The starting design is a nanobody that sits against several strands and neighbouring loops of an NPCBM/NEW2 domain-containing protein from Kitasatospora. All structures and effects on binding described here are computed, not measured.

Target sequence: MDDLQPVDNHRGKYDRGPQSVNGTLYPTVLSSTCATSTWQLDRQYTRLTVSYGLADSSSSGKTVQMYIELDGTRKLERDVAVGSTTPVDLDVRGVFRITLASNYCYAFGLNNVGAWIDPVVIKAP

Starting nanobody: QVQLQESGGGLVQAGGSLRLSCAVSGITVSIANMYWYRQAPGKQRELVAIIRTSGKTFYADSAKGRFTISRDNTKNTVYLQMDNLKPEDTAVYYCNAERSLSEYWGQGTQVTVSS

Predicted structure:
Amino acid sequence: MDDLQPVDNHRGKYDRGPQSVNGTLYPTVLSSTCATSTWQLDRQYTRLTVSYGLADSSSSGKTVQMYIELDGTRKLERDVAVGSTTPVDLDVRGVFRITLASNYCYAFGLNNVGAWIDPVVIKAP
Amino acid sequence: QVQLQESGGGLVQAGGSLRLSCAVSGITVSIANMYWYRQAPGKQRELVAIIRTSGKTFYADSAKGRFTISRDNTKNTVYLQMDNLKPEDTAVYYCNAERSLSEYWGQGTQVTVSS
Repeated sequence: MDDLQPVDNHRGKYDRGPQSVNGTLYPTVLSSTCATSTWQLDRQYTRLTVSYGLADSSSSGKTVQMYIELDGTRKLERDVAVGSTTPVDLDVRGVFRITLASNYCYAFGLNNVGAWIDPVVIKAP
Repeated sequence: QVQLQESGGGLVQAGGSLRLSCAVSGITVSIANMYWYRQAPGKQRELVAIIRTSGKTFYADSAKGRFTISRDNTKNTVYLQMDNLKPEDTAVYYCNAERSLSEYWGQGTQVTVSS
């Protein structure tokens, strides 16, 4: 995923780089307070692996809506709080487009940063 | 096609209450993030309240403790209960639905709070 550029961004876009999540510094993270971005897979991949959480700079007591969609079908959706990481492994065979969202797009809710940690798509043989 | 229709606005005295309704067709309210915004004359539109797909709610500081967002999935309708209204709550109130990369707006309903 870090070699791919999104084909569509809604509201904001992801920053790529290191982030501290649940006390661990990860070198390869897509992070944003507010982004819904879509990548083109063109049915060339078999698996998506990624972990998710909030950056440690995020406020306690608030949640970020994070979700994954495959060709418009929502496969995962969570209200995510600071203090955890959760691994995800999804079958993406036959998928044209994947959407990752980190949704805390509120003027009154600053510094809540969703993090997609080490997002990797595995190329089909 | 998705349509959002607000109703329930009007003129009310300070300290009074109103309940706004947003009737939705074309999508199920439970699969969308639903928002109430407001815009007073000469001001930027501001977010007032959110109900996420999960049912989790969030409020602007100006609305906390006075306004309550809710939804009725059987009527496909979102509500904004507004209590202890103040003149500064005077605005056009808009319902907004967001699903993935799509966003839909209602036409707005006027709320006027007199002193």

Residues are numbered sequentially along each chain, not by an antibody scheme. In the binder's second recognition loop, CDR2, Arg52, Thr53 and Ser54 meet a polar strip formed by target Thr63, Gln65, Glu77 and Asp79. Binder Tyr35, Leu47, Ile50 and Phe58 gather around two target aromatics, Tyr106 and Phe108. The third loop, CDR3, reaches the target's His10, Arg11, Glu69 and Arg74. Each round makes replacements in the incumbent, the best design so far.

## Round 1: K56L/R99E/L101S

Binder Lys56 rests on target Thr63, Arg99 lies against the like-charged target Arg74, and Leu101 touches target His10 and Thr36. Replacing all three is predicted to diminish binding, so the starting design stays.

Leu56 shifts to target Asp79, Glu99 finds no steady partner, and Ser101 keeps target His10, adding a backbone hydrogen bond, but leaves Thr36. The lost packing may outweigh any relief from repulsion.

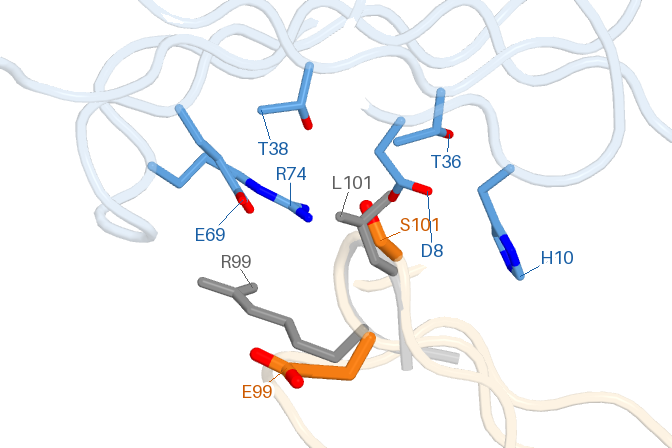
L101S and R99E near target His10, Thr36 and Arg74, with old side chains gray, new ones orange and target residues blue. Each close-up shows one of several predicted models, with close polar atoms joined by dashes; the text follows the consensus of the predictions, so the two can differ.

## Round 2: Y35M/K56L

Binder Tyr35 leans on target Tyr106, and Lys56 on target Thr63. The pair brings a predicted gain and is carried forward.

Met35 still meets target Tyr106, while Leu56 lies against target Asp79. Flexible methionine may fit the ring more comfortably, but neither replacement is tested alone.

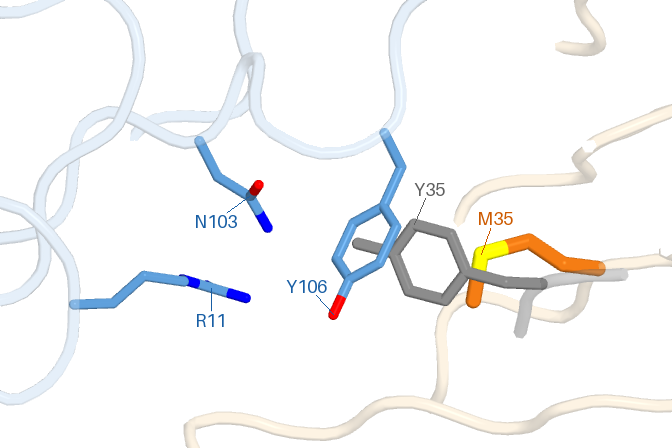
Y35M beside target Arg11, Asn103 and Tyr106.

## Round 3: M35W/S54H

In the incumbent, Met35 contacts target Tyr106 and Ser54 hydrogen-bonds to target Asp79. The result is a large predicted loss.

The variant cannot be placed reliably on the target, so its contacts are unknown. Both side chains grow considerably, which makes crowding a plausible cause.

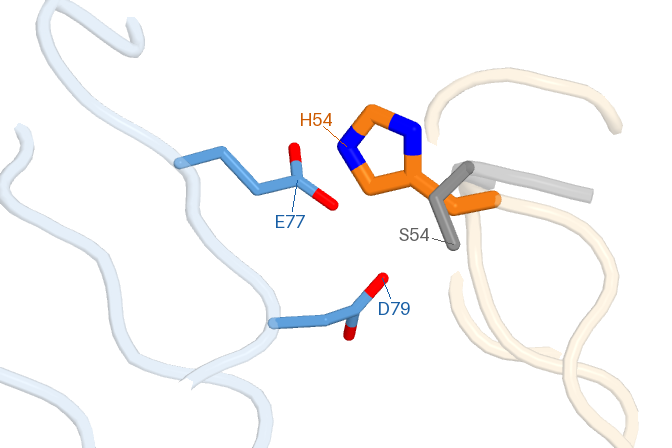
S54H near target Glu77 and Asp79.

## Round 4: I50M/F58W/R99W

Binder Ile50, Phe58 and Arg99 lie against target Tyr106, Phe108 and Arg74, respectively. These replacements are predicted to diminish binding sharply.

No dependable arrangement of the complex emerges. The bulky tryptophans may not fit, or the aromatic patch may prefer a branched isoleucine to methionine.

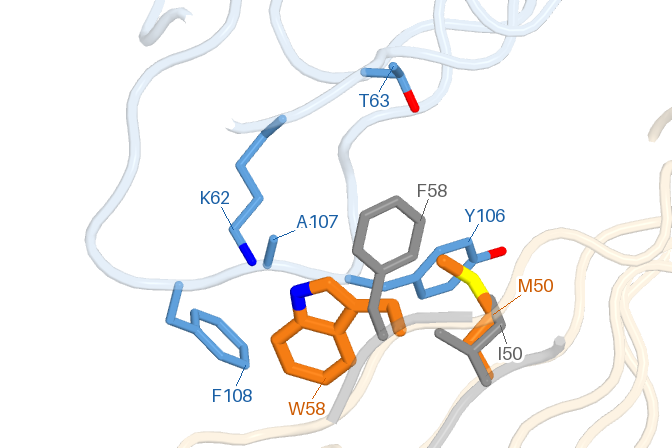
F58W and I50M beside target Tyr106 and Phe108.

## Round 5: F58Y/S100N/L101A

Binder Phe58 touches target Phe108, Ser100 hydrogen-bonds to target Glu69 and Arg74, and Leu101 rests on target His10 and Thr36. A large predicted gain makes this variant the incumbent.

Tyr58 keeps target Phe108, reaches Lys62 and hydrogen-bonds to both the backbone and side chain of Thr63. Asn100 adds a bond to target Tyr67, and Ala101 adds contact with target Arg11, each retaining its earlier partners. The tyrosine hydroxyl is an attractive explanation, since it supplies a polar anchor without sacrificing the ring, though all three replacements may contribute.

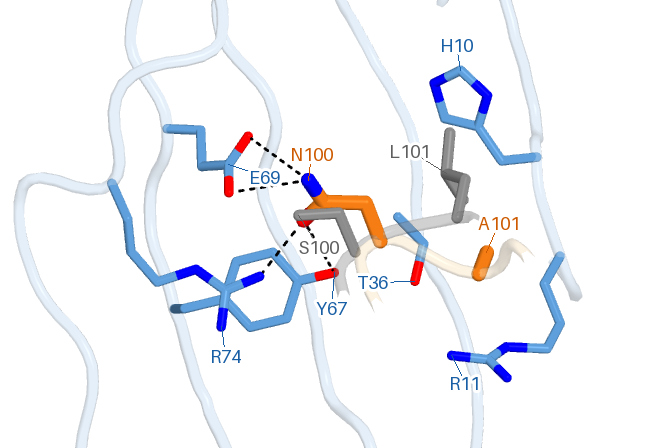
S100N and L101A among target His10, Arg11, Thr36, Tyr67, Glu69 and Arg74.

## Round 6: Y58F/Y59N/E98P

Binder Tyr58 engages target Lys62, Thr63 and Phe108, while Tyr59 only grazes Phe108. Binder Glu98 forms a salt bridge with target Arg11, bonds to Asn103 and touches Tyr106. The predicted loss is large.

The variant has no trustworthy pose. Phenylalanine lacks the anchoring hydroxyl, and proline removes a charge while constraining the backbone, so either could be costly.

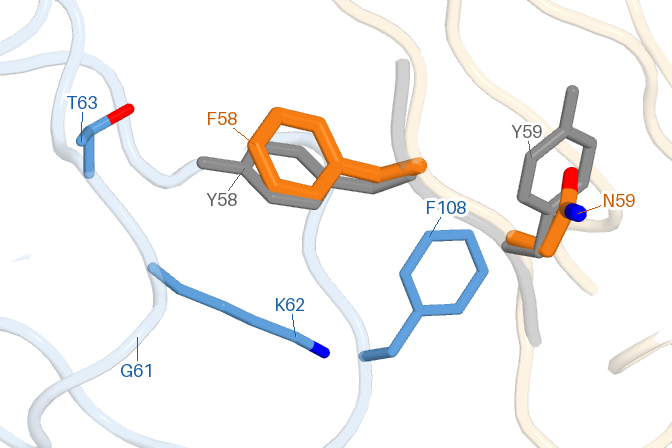
Y58F and Y59N laid onto the earlier design's pose, near target Lys62, Thr63 and Phe108.

## Round 7: E98K/N100Y/A101D

Binder Glu98 pairs with target Arg11, Asn100 bonds to target Tyr67, Glu69 and Arg74, and Ala101 touches target His10, Arg11 and Thr36. Together the replacements are predicted to diminish binding greatly.

Where this variant sits is uncertain. Lysine would put a positive charge beside target Arg11, a likely penalty, and the other two add bulk and charge nearby.

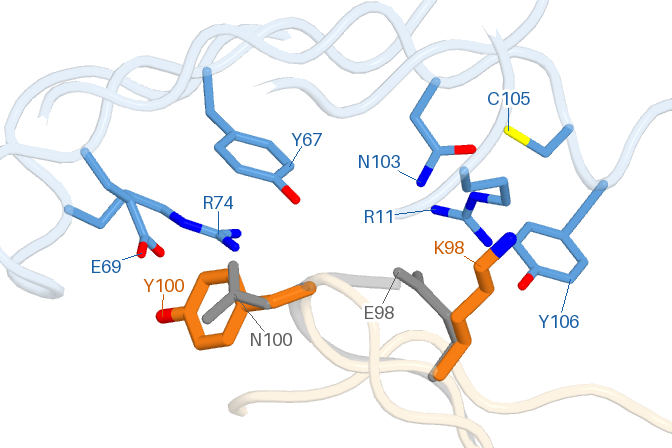
N100Y and E98K laid onto the earlier design's pose, near target Arg11, Tyr67, Glu69 and Arg74.

## Round 8: A32L/N96S/N100S

Binder Ala32 has no lasting target contact, Asn96 brushes target Tyr106, and Asn100 bonds to target Tyr67, Glu69 and Arg74. This set is predicted to boost binding and is kept, returning position 100 to serine.

Neither Leu32 nor Ser96 holds a target contact, and Ser100 bonds only to target Glu69 and Arg74. The contacts do not explain the gain, but they suggest that the bond to target Tyr67 is dispensable.

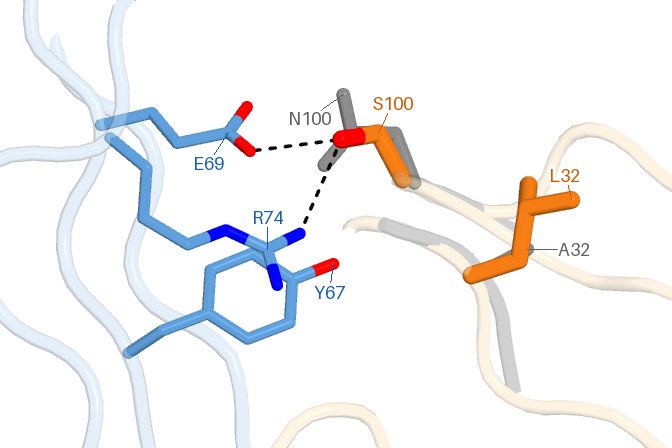
N100S and A32L, shown with target Tyr67, Glu69 and Arg74.

## Round 9: R52K/T53I/E98I

Binder Arg52 bonds to the backbone and side chain of target Thr63, lies along Gln65 and forms a salt bridge with Asp79. Thr53 bonds to target Gln65 and Glu77, and Glu98 pairs with target Arg11. A large predicted loss follows.

No reliable pose is found. Lysine keeps arginine's charge but lacks its broad array of hydrogen-bond donors, and isoleucine side chains cannot make polar bonds, so several anchors probably weaken together.

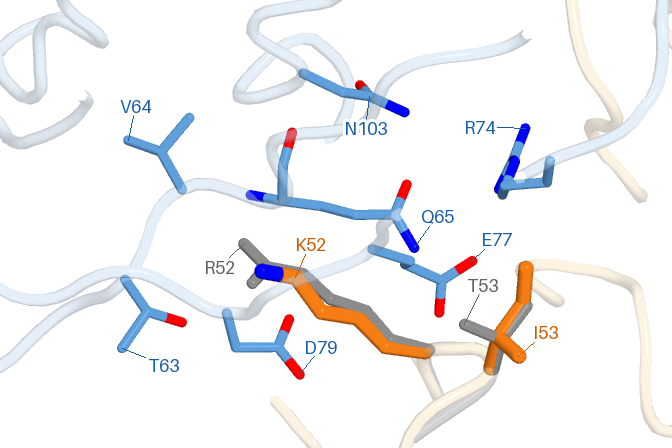
R52K and T53I laid onto the earlier design's pose, near target Thr63, Gln65, Glu77 and Asp79.

## Round 10: Y58E/R99W

The incumbent's Tyr58 spans target Lys62, Thr63 and Phe108, and its Arg99 abuts target Arg74. The pair is predicted to diminish binding substantially.

Glu58 retains only target Phe108, Trp99 rests on target Arg74, and binder Lys64 now lies near the like-charged target Lys62. Losing the tyrosine's ring and bonds probably costs more than neutralizing position 99 could return.

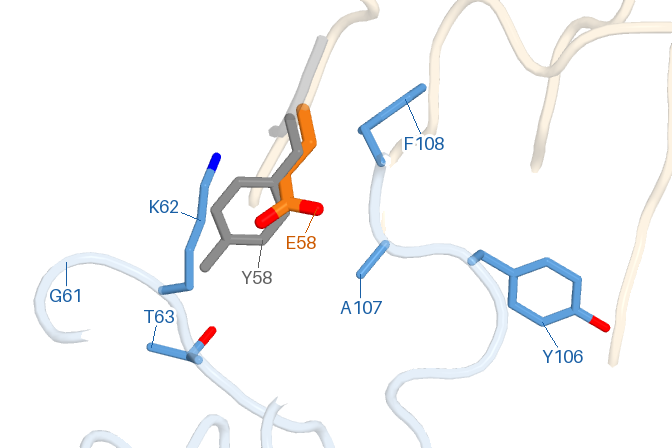
Y58E beside target Lys62, Thr63 and Phe108.

## Round 11: Y58I/Y59R

Binder Tyr58 again starts with its links to target Lys62, Thr63 and Phe108, while Tyr59 hardly reaches Phe108. The outcome is a predicted loss.

Ile58 touches only target Phe108, and Arg59 stays peripheral. The setback is milder than in round 10, perhaps because a hydrophobic side chain suits that ring better than an acid does, although the accompanying replacements differ.

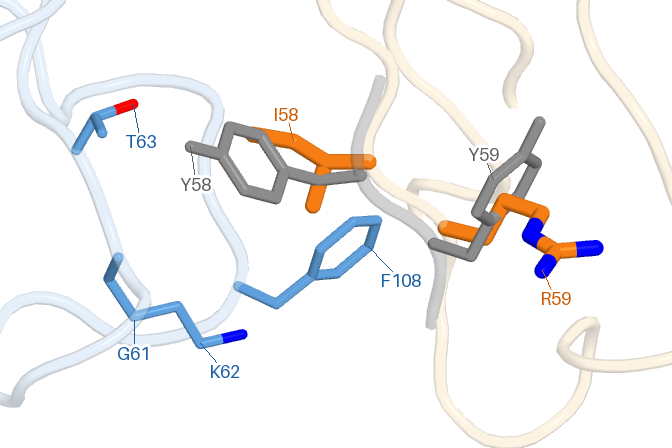
Y58I and Y59R near target Lys62, Thr63 and Phe108.

## Round 12: R52S/L56I/Y59E

Binder Arg52 links target Thr63, Gln65 and Asp79, Leu56 touches that same aspartate, and Tyr59 skims target Phe108. Here the predicted loss is severe.

Ser52 touches target Tyr104 in place of all the arginine's partners, while Ile56 and Glu59 keep their predecessors' contacts. Elsewhere, binder Tyr58 trades target Lys62 for Tyr104, and binder Glu98 and Glu103 lose contacts with target Tyr106. Removing the arginine may therefore unsettle the wider interface.

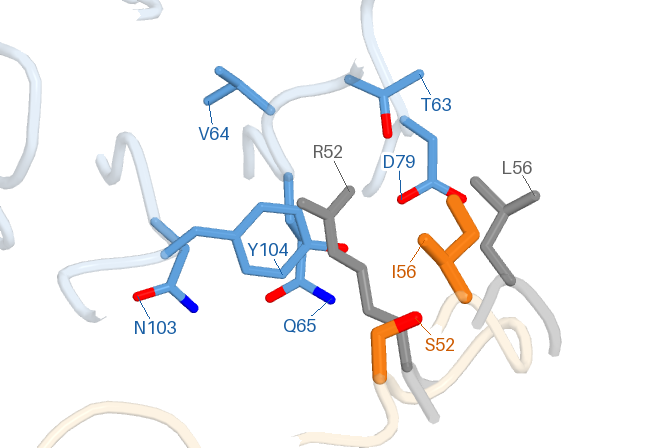
R52S and L56I among target Thr63, Gln65, Asp79 and Tyr104.

## Round 13: R52L/A101P

Binder Arg52 holds target Thr63, Gln65 and Asp79, and Ala101 sits against target His10. These replacements are predicted to diminish binding steeply.

The modelled complex is too uncertain to inspect. Leucine cannot reproduce the arginine's polar bonds, and proline may also distort CDR3.

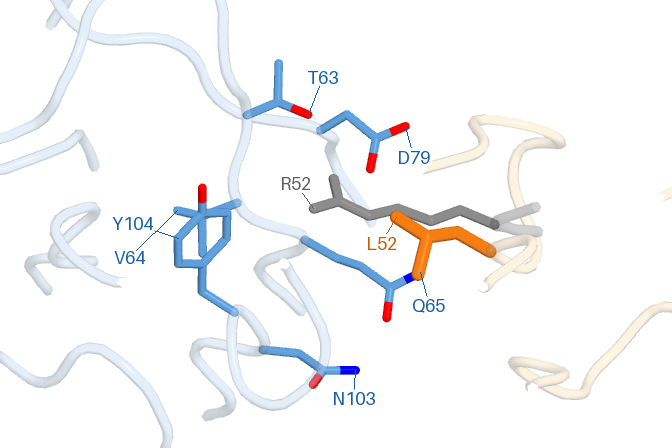
R52L near target Thr63, Gln65 and Asp79.

## Round 14: R52S/Y59Q/S100R

Binder Arg52 bonds to target Thr63 and Asp79, Tyr59 lies at the edge of target Phe108, and Ser100 bonds to target Glu69 and Arg74. The combination gives a large predicted loss.

It yields no convincing pose. Serine is probably too short to span the partners of position 52, while an arginine at 100 could crowd or repel target Arg74.

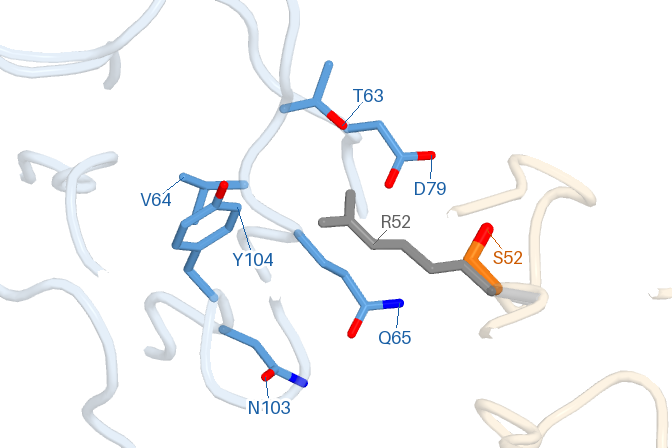
R52S laid onto the earlier design's pose, near target Thr63, Gln65 and Asp79.

## Round 15: S54N/R99Q

Binder Ser54 hydrogen-bonds to target Asp79, and Arg99 presses against target Arg74. The two replacements are predicted to diminish binding heavily.

The binder's placement becomes unreliable, even though both new residues are polar. As with histidine in round 3, position 54 may lack room for more than serine, but a cost from replacing Arg99 cannot be excluded.

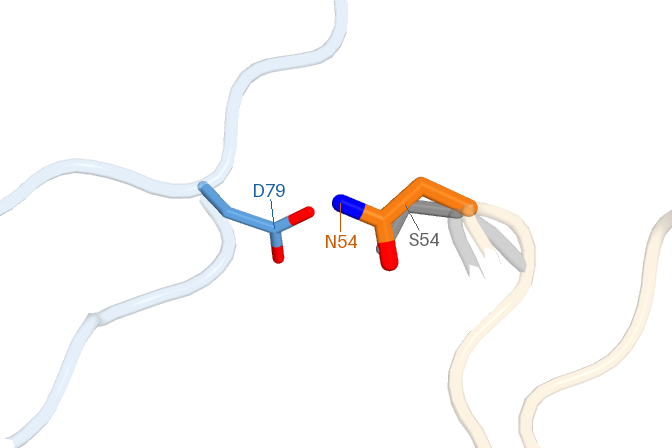
S54N laid onto the earlier design's pose, beside target Asp79.

## Round 16: L56T/S100Y/S102P

Binder Leu56 touches target Asp79, Ser100 bonds to target Glu69 and Arg74, and Ser102 just reaches target His10. The variant shows a large predicted loss.

Thr56 bonds to target Asp79, and Pro102 remains marginal. Tyr100 spreads over target His10, Thr36, Tyr67 and Glu69, keeping the bond to Glu69 but not to Arg74. Binder Glu98 and Arg99 gain polar contacts, yet Ala101 leaves target His10 and Glu103 loses its bonds to target Arg11 and Tyr106. The tyrosine or proline probably rearranges CDR3, and new contacts need not repay those they displace.

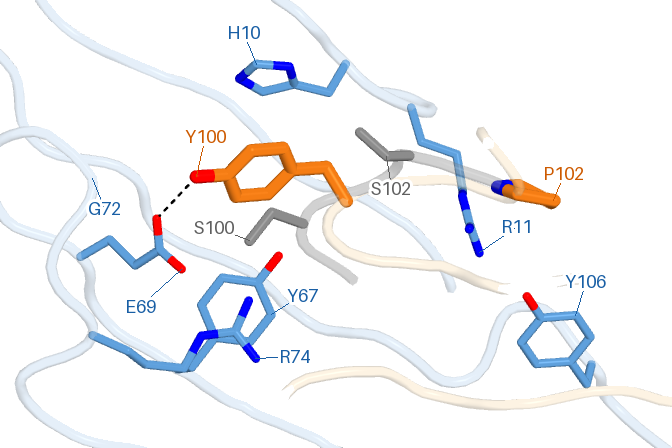
S100Y and S102P among target His10, Arg11, Tyr67, Glu69 and Arg74.

## Round 17: S54P/Y58N/S100A

Binder Ser54 bonds to target Asp79, Tyr58 to target Thr63, and Ser100 to target Glu69 and Arg74. Replacing them is predicted to diminish binding by a wide margin.

No clear pose results. Three hydroxyls and an aromatic ring disappear at once, which probably weakens the hold of both CDR2 and CDR3.

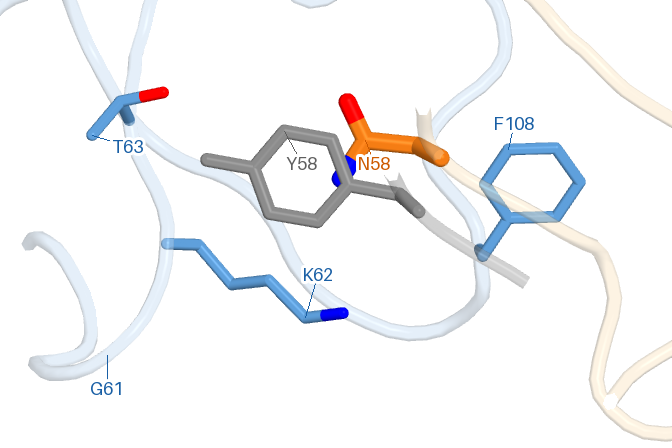
Y58N near target Lys62, Thr63 and Phe108.

## The final design and what the target favors

The best design is the incumbent from round 8, which combines rounds 2, 5 and 8 into the net replacements A32L/Y35M/K56L/F58Y/N96S/L101A. It shows a large predicted gain over the start, and its interface is modelled with confidence.

Final nanobody: QVQLQESGGGLVQAGGSLRLSCAVSGITVSILNMMWYRQAPGKQRELVAIIRTSGLTYYADSAKGRFTISRDNTKNTVYLQMDNLKPEDTAVYYCSAERSASEYWGQGTQVTVSS

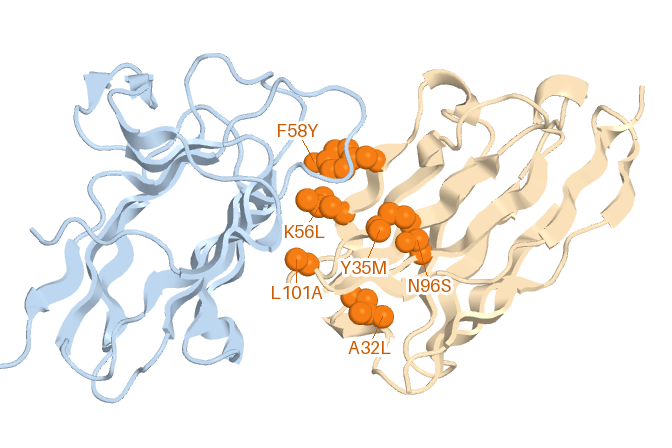
The final complex, with the target pale blue, the binder pale orange and side chains that differ from the start as orange spheres.

Because replacements always come in groups, preferences at single positions are inferences. In CDR2, the predictions favor arginine at 52 to span target Thr63, Gln65 and Asp79, supported by small hydroxyl side chains at 53 and 54. At 58 they favor tyrosine, whose ring meets target Phe108 while its hydroxyl reaches Thr63. Around target Tyr106 and Phe108, the favored design offers hydrophobic side chains: Met35, Leu47 and Ile50.

In CDR3, the predictions favor acids at 98 and 103 facing target Arg11, a small polar residue at 100 for target Glu69 and Arg74, and alanine at 101 against target His10. Binder Arg99 looks mismatched beside target Arg74, yet no variant that replaces it comes out ahead.

The predictions argue against replacing binder Arg52, Tyr58 or Glu98, enlarging position 54, placing very bulky residues at 35 or 100, and introducing proline into the contact loops. They favor modest changes that preserve the polar anchors and add hydrogen bonds within reach of existing packing.